# Side-chain replacements in a nanobody against a Turicibacter cupin

This site on a cupin from Turicibacter poses a mixed chemical problem. It consists mostly of β-strands, where glycines leave backbone exposed and greasy side chains lie among acidic and basic ones. A binder has to cover the nonpolar patches while finding partners for the polar groups it buries.

Target sequence: MSEQNQFYKLKSLNEAQRVIASNSKFRTVYFKFDVGRGLPKHSHNGYATIYVIKGEIGMSFSDGQSYELLTGDFLSFDARVEHDVLATLESEILVTISESLD

Starting nanobody: QVQLVESGGGLAQAGGSLRLSCAASGRISSIQYMAWFRQPPGKEREFVAAGGWSTDVTYYADSVKGRFTISRDNAKNTVYLQMNSLKPEDTAVYYCAALVPDGGYSPFYTLYWGQGTQVTVSS

Predicted structure:
């Protein structure tokens, strides 16, 4: 049987976090952060993207790289490198992460 | 379980400088970022600056970039906010915050707050 398509109106979500796609290859999570919130330092055995729907976030990586992402910005990265996300404005983001490479 | 004490607030003239300090105690090894927020009269609390506790990463609000600098003294567990080229719009209560990972309960930070220090910039 084919997997069923899933449709979301993201503007209708009233949650701080929601898994909006999950399958054998990847997972996409919606996050809403008040300023000063975010995703503390972590890693995942896979590759990821972040898209900023609205707001401003800082991302820092354990290899010394850092990025300021604004509304509409997109970053593709190796999630195996430890990283964190800090909202410097109220923000909404989409994070897609691959399944574990092992 | 992080305690924060701000100091260094006061009155300054436009174009002047002030340096705020925030001393941290308690479970300080769990801190990932130290941050400064401010609450202008009649407005909501807003982000000013953040610096990594054990890294050199810094972030600044657009309104203070180039004028304010966050730094730390590791020996004193103290974070500073150097405020140069002050403007009347910088008038606010300034709060230090410690951002601590929520220990696996959620992917979010827990914020610990100081009591605040008043900064007043006259024209």
């Amino acid at each position: 049987m084919s997997e069923q398509n899933q449709f979301y109106k993201l503007k209708s979500l009233n949650e701080a976090q929601r898994v909006i796609a999950s399958n054998s290859k990847f997972r996409t999570v919606y996050f809403k952060f008040d300023v000063g919130r975010g995703l503390p330092k972590h890693s995942h055995n896979g590759y990821a993207t972040i898209y900023v729907i609205k707001g401003e976030i800082g991302m820092s990586f354990s290899d010394g790289q850092s990025y300021e992402l604004l509304t509409g910005d997109f970053l593709s990265f190796d999630a195996r490198v430890e990283h964190d996300v800090l909202a410097t404005l109220e923000s909404e983001i989409l994070v897609t992460i691959s399944e574990s490479l092992d | 379980q992080v305690q924060l004490v701000e100091s260094g607030g006061g009155l300054a003239q436009a174009g002047g400088s002030l340096r705020l300090s925030c001393a941290a105690s308690g479970r300080i090894s769990s801190i990932q970022y130290m941050a400064w927020f401010r609450q202008p009269p009649g407005k909501e609390r807003e982000f000013v600056a953040a610096g990594g506790w054990s890294t050199d990463v810094t972030y600044y609000a657009d309104s203070v970039k180039g004028r304010f600098t966050i730094s730390r003294d590791n020996a004193k567990n103290t974070v500073y906010l150097q405020m140069n080229s002050l403007k009347p719009e910088d008038t606010a209560v300034y709060y230090c915050a410690a951002l601590v990972p929520d220990g696996g309960y959620s992917p979010f930070y827990t914020l610990y707050w100081g009591q605040g220090t008043q900064v007043t910039v006259s024209s």

Residues are numbered sequentially along each chain, without an antibody numbering scheme. All structures and binding effects described here are computed, and none is measured. Each variant is built on and compared with the parent, meaning the best design up to that point.

## Q32E

The binder's Gln32, in CDR1, lies against the target's Lys41 and Asp84, hydrogen-bonding to the backbone of the first and to the second. The replacement is predicted to enhance affinity, and this variant becomes the parent.

Glu32 keeps the backbone bond and adds contact with the target's Pro40, while the binder's Phe108 reaches the target's Gln17. The bond to Asp84 gives way to a like-charge approach, so the added packing, and perhaps the nearby positive charge of Lys41, may outweigh that repulsion.

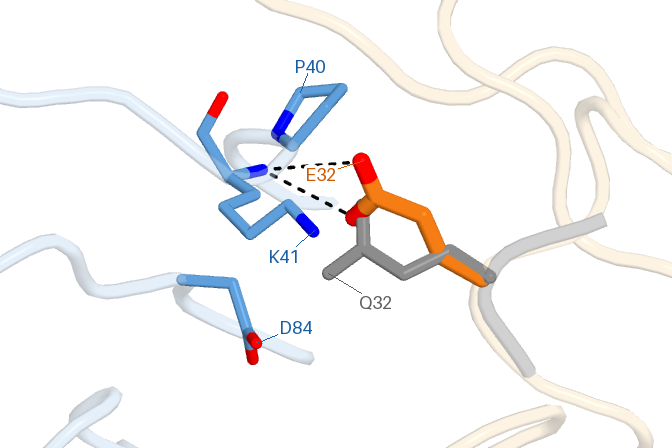
Q32E beside the target's Pro40, Lys41 and Asp84, with the old side chain gray, the new one orange and target residues blue. Only one of the repeated predictions is pictured each time, with dashes for its possible hydrogen bonds; a bond that most other predictions lack is treated as absent in the text.

## Y109K

The binder's Tyr109, in CDR3, covers the target's Arg37 through Pro40 and bonds to Arg37 through its own backbone. Carrying Y109K, the nanobody is probably a far weaker binder than the parent.

Lys109 only grazes Arg37. The binder's Phe108 loses the target's Gln17 and Phe31, although its Tyr105 finds the target's His42. In this setting the lysine apparently fails to settle where the ring lay, and the loop shifts.

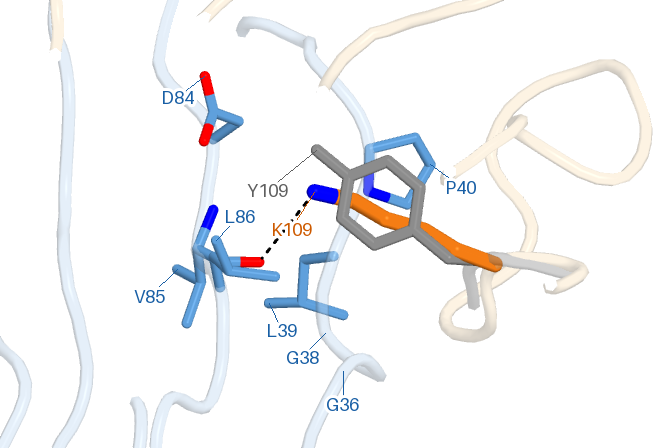
Y109K with the target's Gly38, Leu39, Pro40 and Asp84.

## L111Y

The binder's Leu111, late in CDR3, rests on the target's Gly36 and Arg37. Applied to the parent, L111Y strongly disfavors binding in the model.

Tyr111 retains both contacts and hydrogen-bonds to the backbone of each residue. However, the binder's Leu99 comes off the target's Leu86, and its Phe108 comes off the target's Phe31. The larger ring plausibly gains its polar bonds at the cost of nonpolar packing elsewhere.

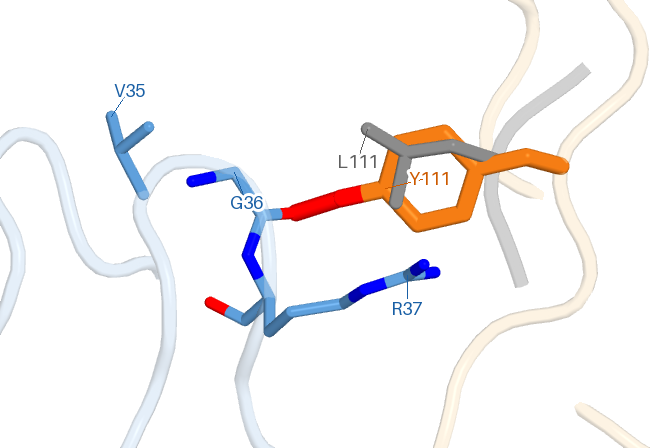
L111Y with the target's Val35, Gly36 and Arg37.

## P101Y and Y109M

In CDR3, Pro101 touches the target's Pro40, and Tyr109 spans the target's Arg37 through Pro40. In this model, the pair appears to leave the binder much worse at binding the target.

The variant has no reliable placement, so its contacts cannot be read. Both replacements disturb the covering of Pro40, but their effects cannot be separated.

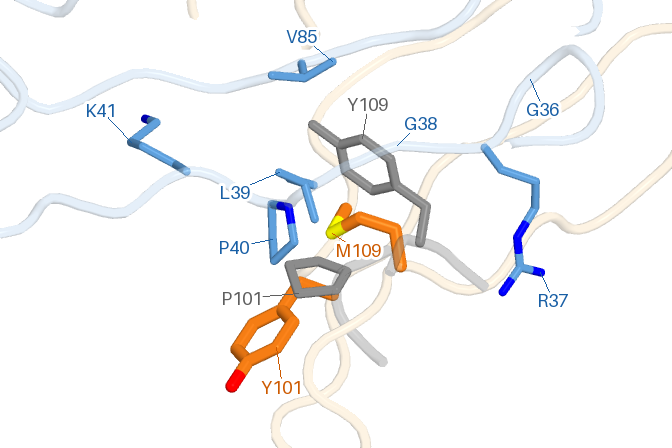
P101Y and Y109M with the target's Gly36 through Lys41.

## Y109L

An aliphatic side chain replaces the binder's Tyr109 ring over the target's Arg37 through Pro40. The prediction for Y109L is reduced affinity.

Leu109 keeps the backbone bond to Arg37, adds a main-chain bond with Gly38 and touches Gly38 and Pro40. The binder's Leu99 gains the target's Gly36, while Phe108 loses the target's Gln17. Side-chain contact with Arg37 and Leu39 is gone, which suggests that leucine covers too little of the strand.

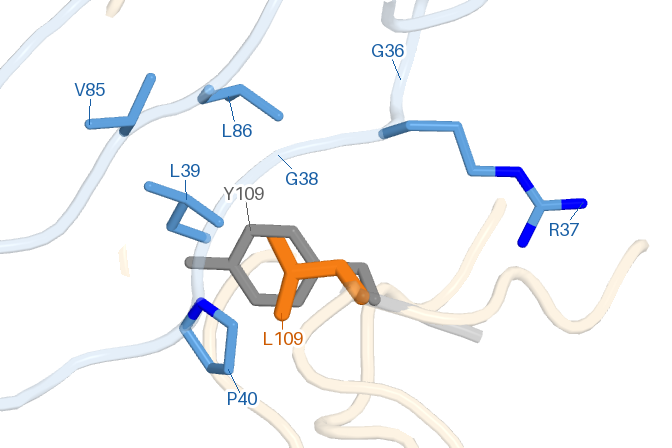
Y109L with the target's Arg37, Gly38, Leu39 and Pro40.

## P107D

The binder's Pro107, in CDR3, leans on the target's Leu39. With P107D, the nanobody probably binds about as well as the parent, which is retained.

Asp107 only brushes the target's Gly38, Leu39 and Pro40. The position seems peripheral enough to accept a charge.

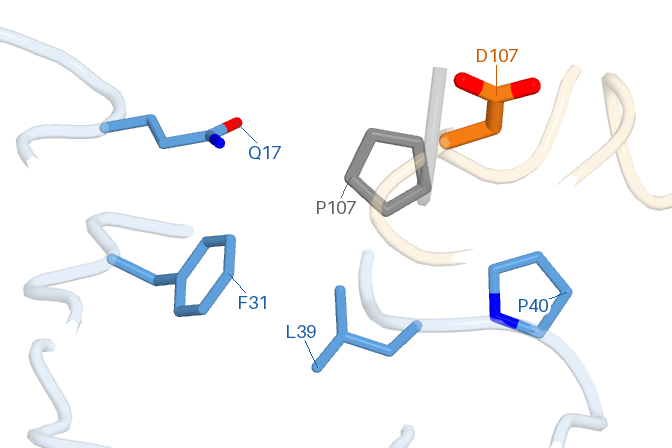
P107D with the target's Gln17, Phe31, Leu39 and Pro40.

## E32I

The binder's Glu32 contacts the target's Pro40 and Lys41, bonds to the Lys41 backbone and sits near Asp84. Applied to the parent, E32I is computed to disfavor binding heavily.

The model cannot place this variant with confidence. Isoleucine removes the like-charge pairing, but it also lacks the hydrogen-bonding tip that glutamine and glutamate share, which may matter more.

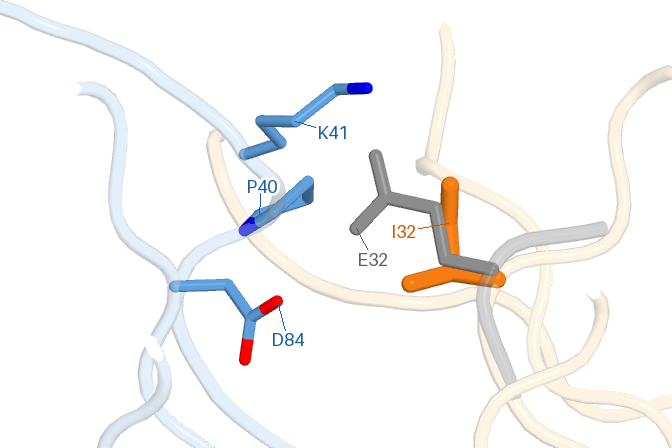
E32I with the target's Pro40, Lys41 and Asp84.

## Y59I

The binder's Tyr59, in CDR2, lies across the target's Gly58, Glu68 and Leu86 and hydrogen-bonds to the backbone of the target's Met59. Y59I appears to leave the modelled binder far worse at binding.

No dependable binding mode emerges. A flat ring suits the surface over a glycine, and isoleucine probably matches neither that shape nor the hydroxyl's reach to the backbone.

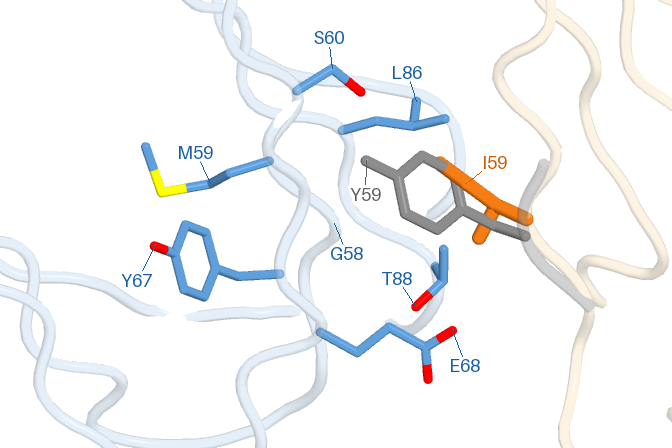
Y59I with the target's Gly58, Met59, Glu68 and Leu86.

## Y109N

A short amide replaces the binder's Tyr109 along the target's Arg37 through Pro40. Y109N is predicted to be affinity-reducing.

Asn109 makes backbone bonds with Arg37 and Gly38 but none of the tyrosine's packing. As with leucine, main-chain bonding seems unable to compensate for lost side-chain coverage.

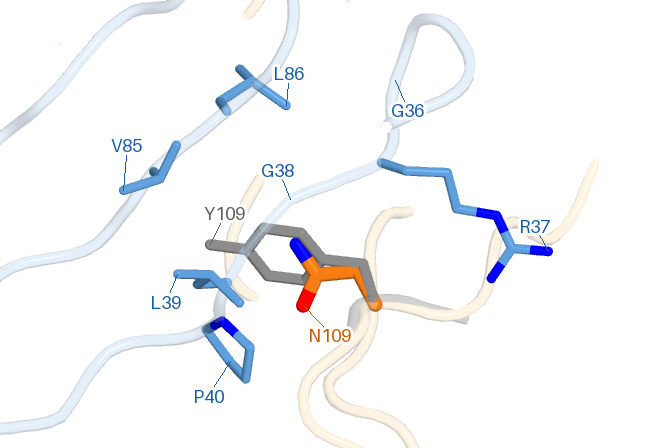
Y109N with the target's Arg37, Gly38, Leu39 and Pro40.

## P101L

The binder's Pro101 meets the target's Pro40 from CDR3. Carrying P101L, the nanobody is probably a much weaker binder than the parent.

Its position on the target is uncertain. Leucine is also nonpolar, so the loss may reflect proline's compactness or its restraint of the loop backbone.

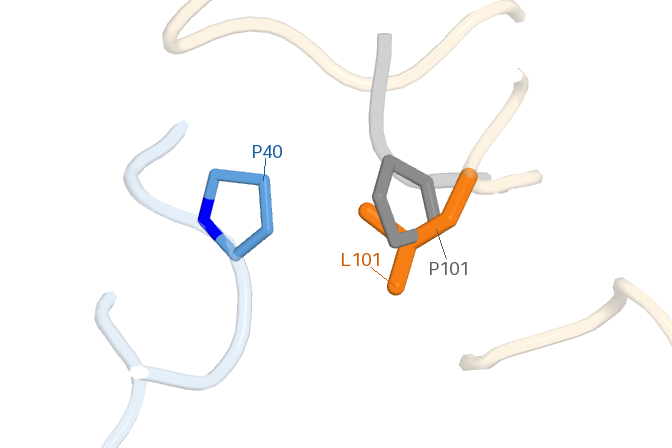
P101L with the target's Pro40.

## Y33R

The binder's Tyr33, in CDR1, hydrogen-bonds to the target's Ser60 and Asp84 and sits against Asp84 and Leu86. Applied to the parent, Y33R sharply disfavors predicted binding.

No trustworthy complex results. Arginine could in principle pair with Asp84, but it probably cannot reproduce a rigid ring that covers Leu86 while holding a hydroxyl between polar partners.

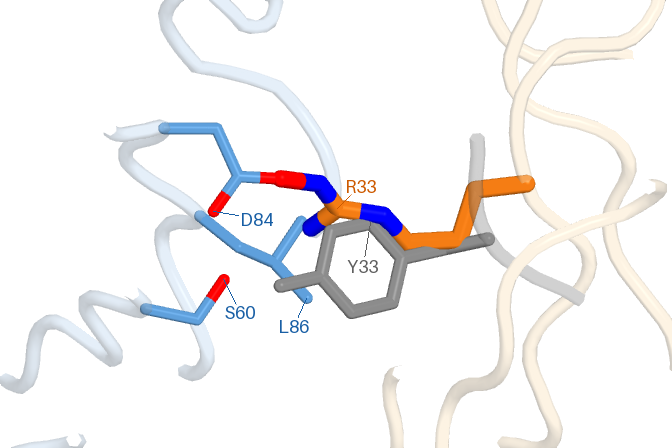
Y33R with the target's Ser60, Asp84 and Leu86.

## Y59N and Y109L

Two binder tyrosines change together: Tyr59, over the target's Gly58, Glu68 and Leu86, and Tyr109, over its Arg37 through Pro40. In this model, the pair leaves the binder much worse at binding.

The variant cannot be confidently positioned. Y109L alone gives a milder predicted loss, so Y59N probably adds damage, consistent with a need for the ring at position 59.

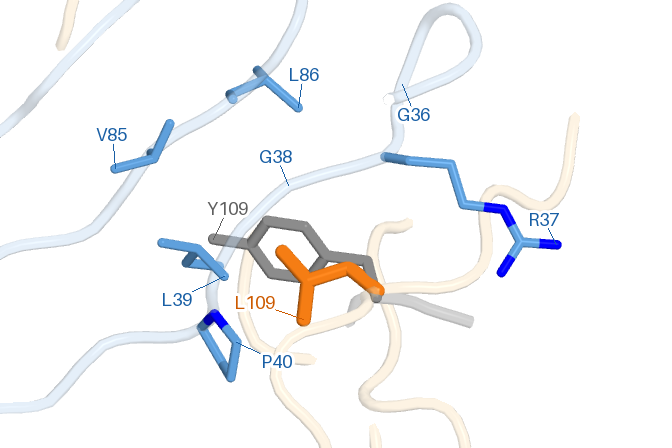
Y109L, from the variant that also carries Y59N, with the target's Gly36 through Pro40.

## L99F and F108M

In CDR3, Leu99 touches the target's Leu86, and Phe108 contacts the target's Gln17, Phe31 and Phe33. The prediction for this pair is a large reduction in affinity.

Phe99 keeps Leu86 and adds the target's Gly36, and the binder's Tyr109 also reaches Leu86. Met108 holds only Phe33. Lost aromatic packing is a plausible cause, though crowding by Phe99 cannot be excluded.

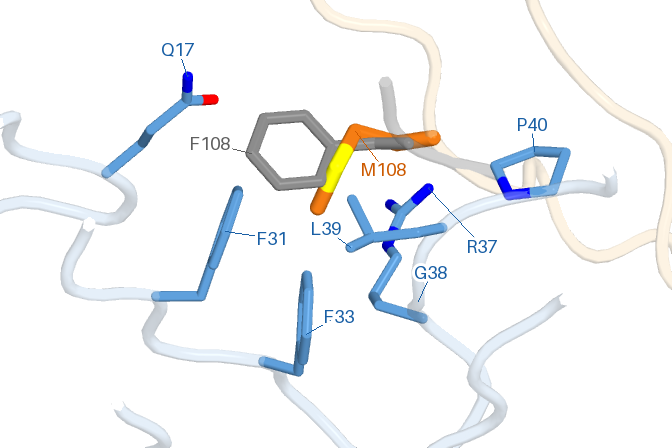
F108M, from the variant that also carries L99F, with the target's Gln17, Phe31 and Phe33.

## P101L and Y109I

The binder's Pro101 and Tyr109 both touch the target's Pro40, with the tyrosine extending back to Arg37. Carrying both replacements, the nanobody is expected to bind far more weakly than the parent.

The model offers no credible arrangement. P101L has a similar outcome alone, so this variant says little about isoleucine at 109.

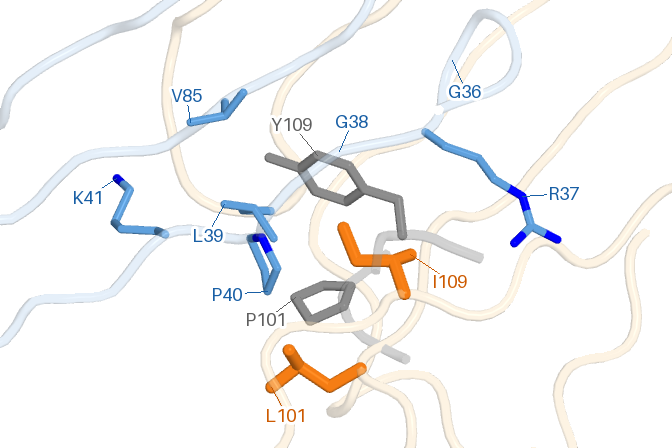
P101L and Y109I with the target's Gly36 through Lys41.

## L99I and Y109K

The binder's Leu99 rests on the target's Leu86, and its Tyr109 lies along the target's Arg37 through Pro40. Applied to the parent, the pair favors binding in the model, and this variant becomes the parent.

Ile99 keeps the Leu86 contact. Lys109 now covers Arg37 through Pro40, reaches Leu86 and forms a salt bridge with the target's Asp84. It also makes backbone bonds with Arg37 and Gly38 and bonds to the backbone of Leu39.

Y109K alone gives a large predicted loss on the same parent, so the lysine's benefit depends on Ile99. Isoleucine's different branching may let the lysine settle, although the contacts at 99 do not show how. L99I is not tested alone.

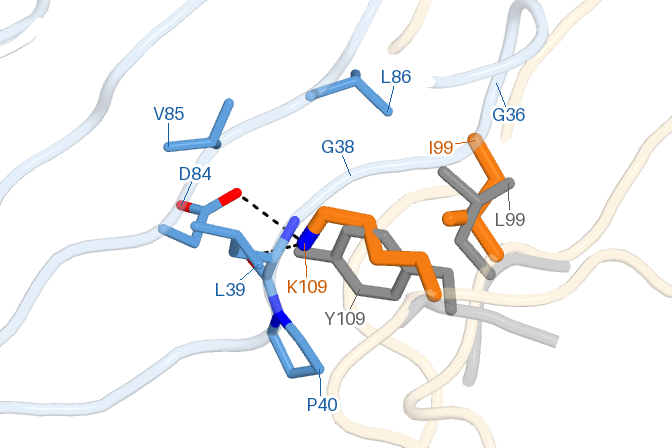
L99I and Y109K with the target's Gly38, Leu39, Pro40, Asp84 and Leu86.

## P107N

In this parent, the binder's Pro107 only skims the target's Gln17 and Gly38 through Pro40. P107N appears to leave the modelled binder about equally good at binding, and the parent is kept.

Asn107 likewise makes only faint contact with Gly38 through Pro40. Together with the aspartate result, this suggests that little depends on the side chain here.

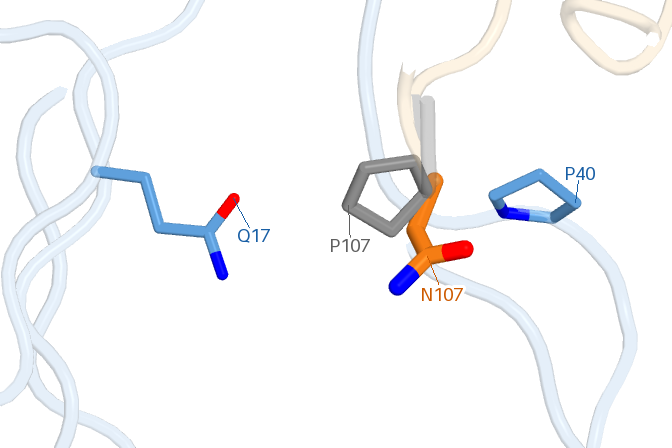
P107N with the target's Gln17 and Pro40.

## S106P

The binder's Ser106, in CDR3, has no consistent contact with the target. S106P is predicted to be affinity-enhancing, and this variant becomes the parent.

Pro106 merely grazes the target's Gln17, but its neighbours move. Pro107 settles on the target's Pro40 and Lys109 gains the target's Val85, while Phe108 leaves the target's Ala16 and Gln17. The binder's Glu32 no longer sits close to the target's Asp84. The gain is probably indirect, with consecutive prolines holding the loop in a better-fitting shape.

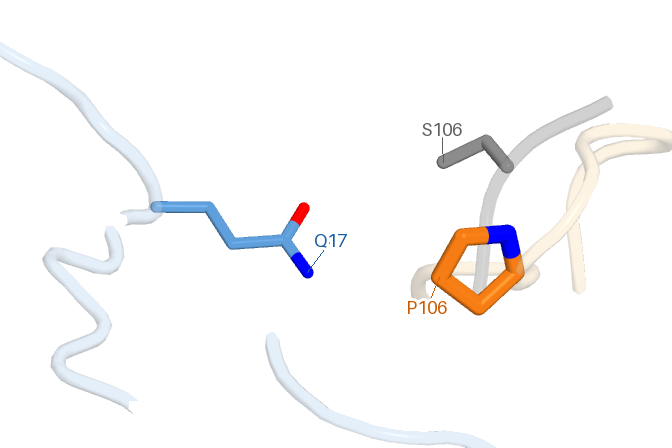
S106P near the target's Gln17, with the old binder laid onto the new pose.

## A50M and L111Q

The binder's Ala50, in CDR2, lightly touches the target's Leu86, and its Leu111 sits on the target's Gly36 and Arg37. Carrying both replacements, the nanobody is probably a far weaker binder than the parent.

The predicted complex is too uncertain to interpret. Methionine may crowd Leu86, or glutamine may suit a nonpolar seat poorly, but neither effect is isolated.

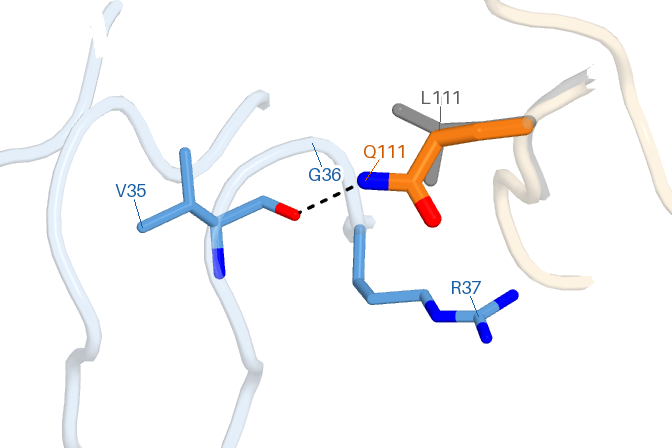
L111Q, from the variant that also carries A50M, with the target's Val35, Gly36 and Arg37.

## The resulting design

The best design carries Q32E, L99I, S106P and Y109K. It is predicted to bind far better than the starting nanobody, and its interface is modelled with confidence.

Final sequence: QVQLVESGGGLAQAGGSLRLSCAASGRISSIEYMAWFRQPPGKEREFVAAGGWSTDVTYYADSVKGRFTISRDNAKNTVYLQMNSLKPEDTAVYYCAAIVPDGGYPPFKTLYWGQGTQVTVSS

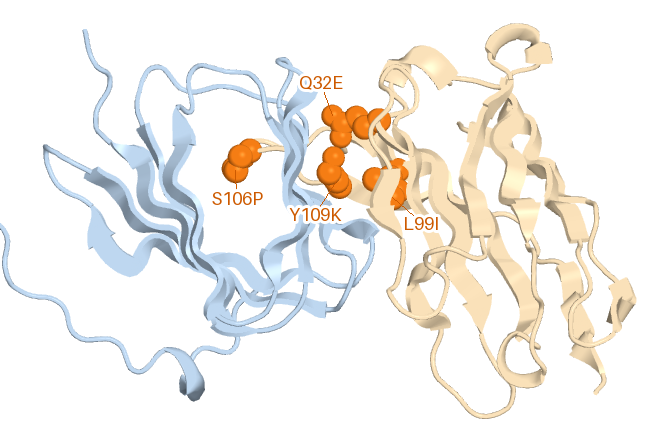
The whole final complex, with the target pale blue, the binder pale orange and the side chains that differ from the start as orange spheres.

## What this target asks of a binder

The predictions favor keeping the binder's Tyr33 and Tyr59, whose rings cover the target's Leu86 while they hydrogen-bond to Ser60, Asp84 and the Met59 backbone. At binder position 32 they favor a polar side chain that reaches the backbone of the target's Lys41, with glutamate ahead of glutamine.

In CDR3, they favor a long side chain at 109 covering the target's Arg37 through Pro40. Lysine does best, pairing with Asp84, but only alongside Ile99; with Leu99, tyrosine leads. They also favor Pro101 against the target's Pro40, Pro106 apparently for loop shape, and Leu111 over the target's Gly36 and Arg37. Phe108, on the target's Phe31 and Phe33, looks worth keeping, though it is never replaced alone. Position 107 tolerates small polar residues in the Ser106 parents.

The framework contacts remain untested: Phe37 on the target's Val35, Phe47 on Thr88, Lys65 paired with Glu68, and Asp62 near the like-charged Glu56.

The predictions argue against removing the CDR1 and CDR2 tyrosine rings, isoleucine at 32, larger residues at 101 or 111, and shorter ones at 109. Added hydrogen bonds do not rescue predicted binding in the variants here that lose nonpolar coverage.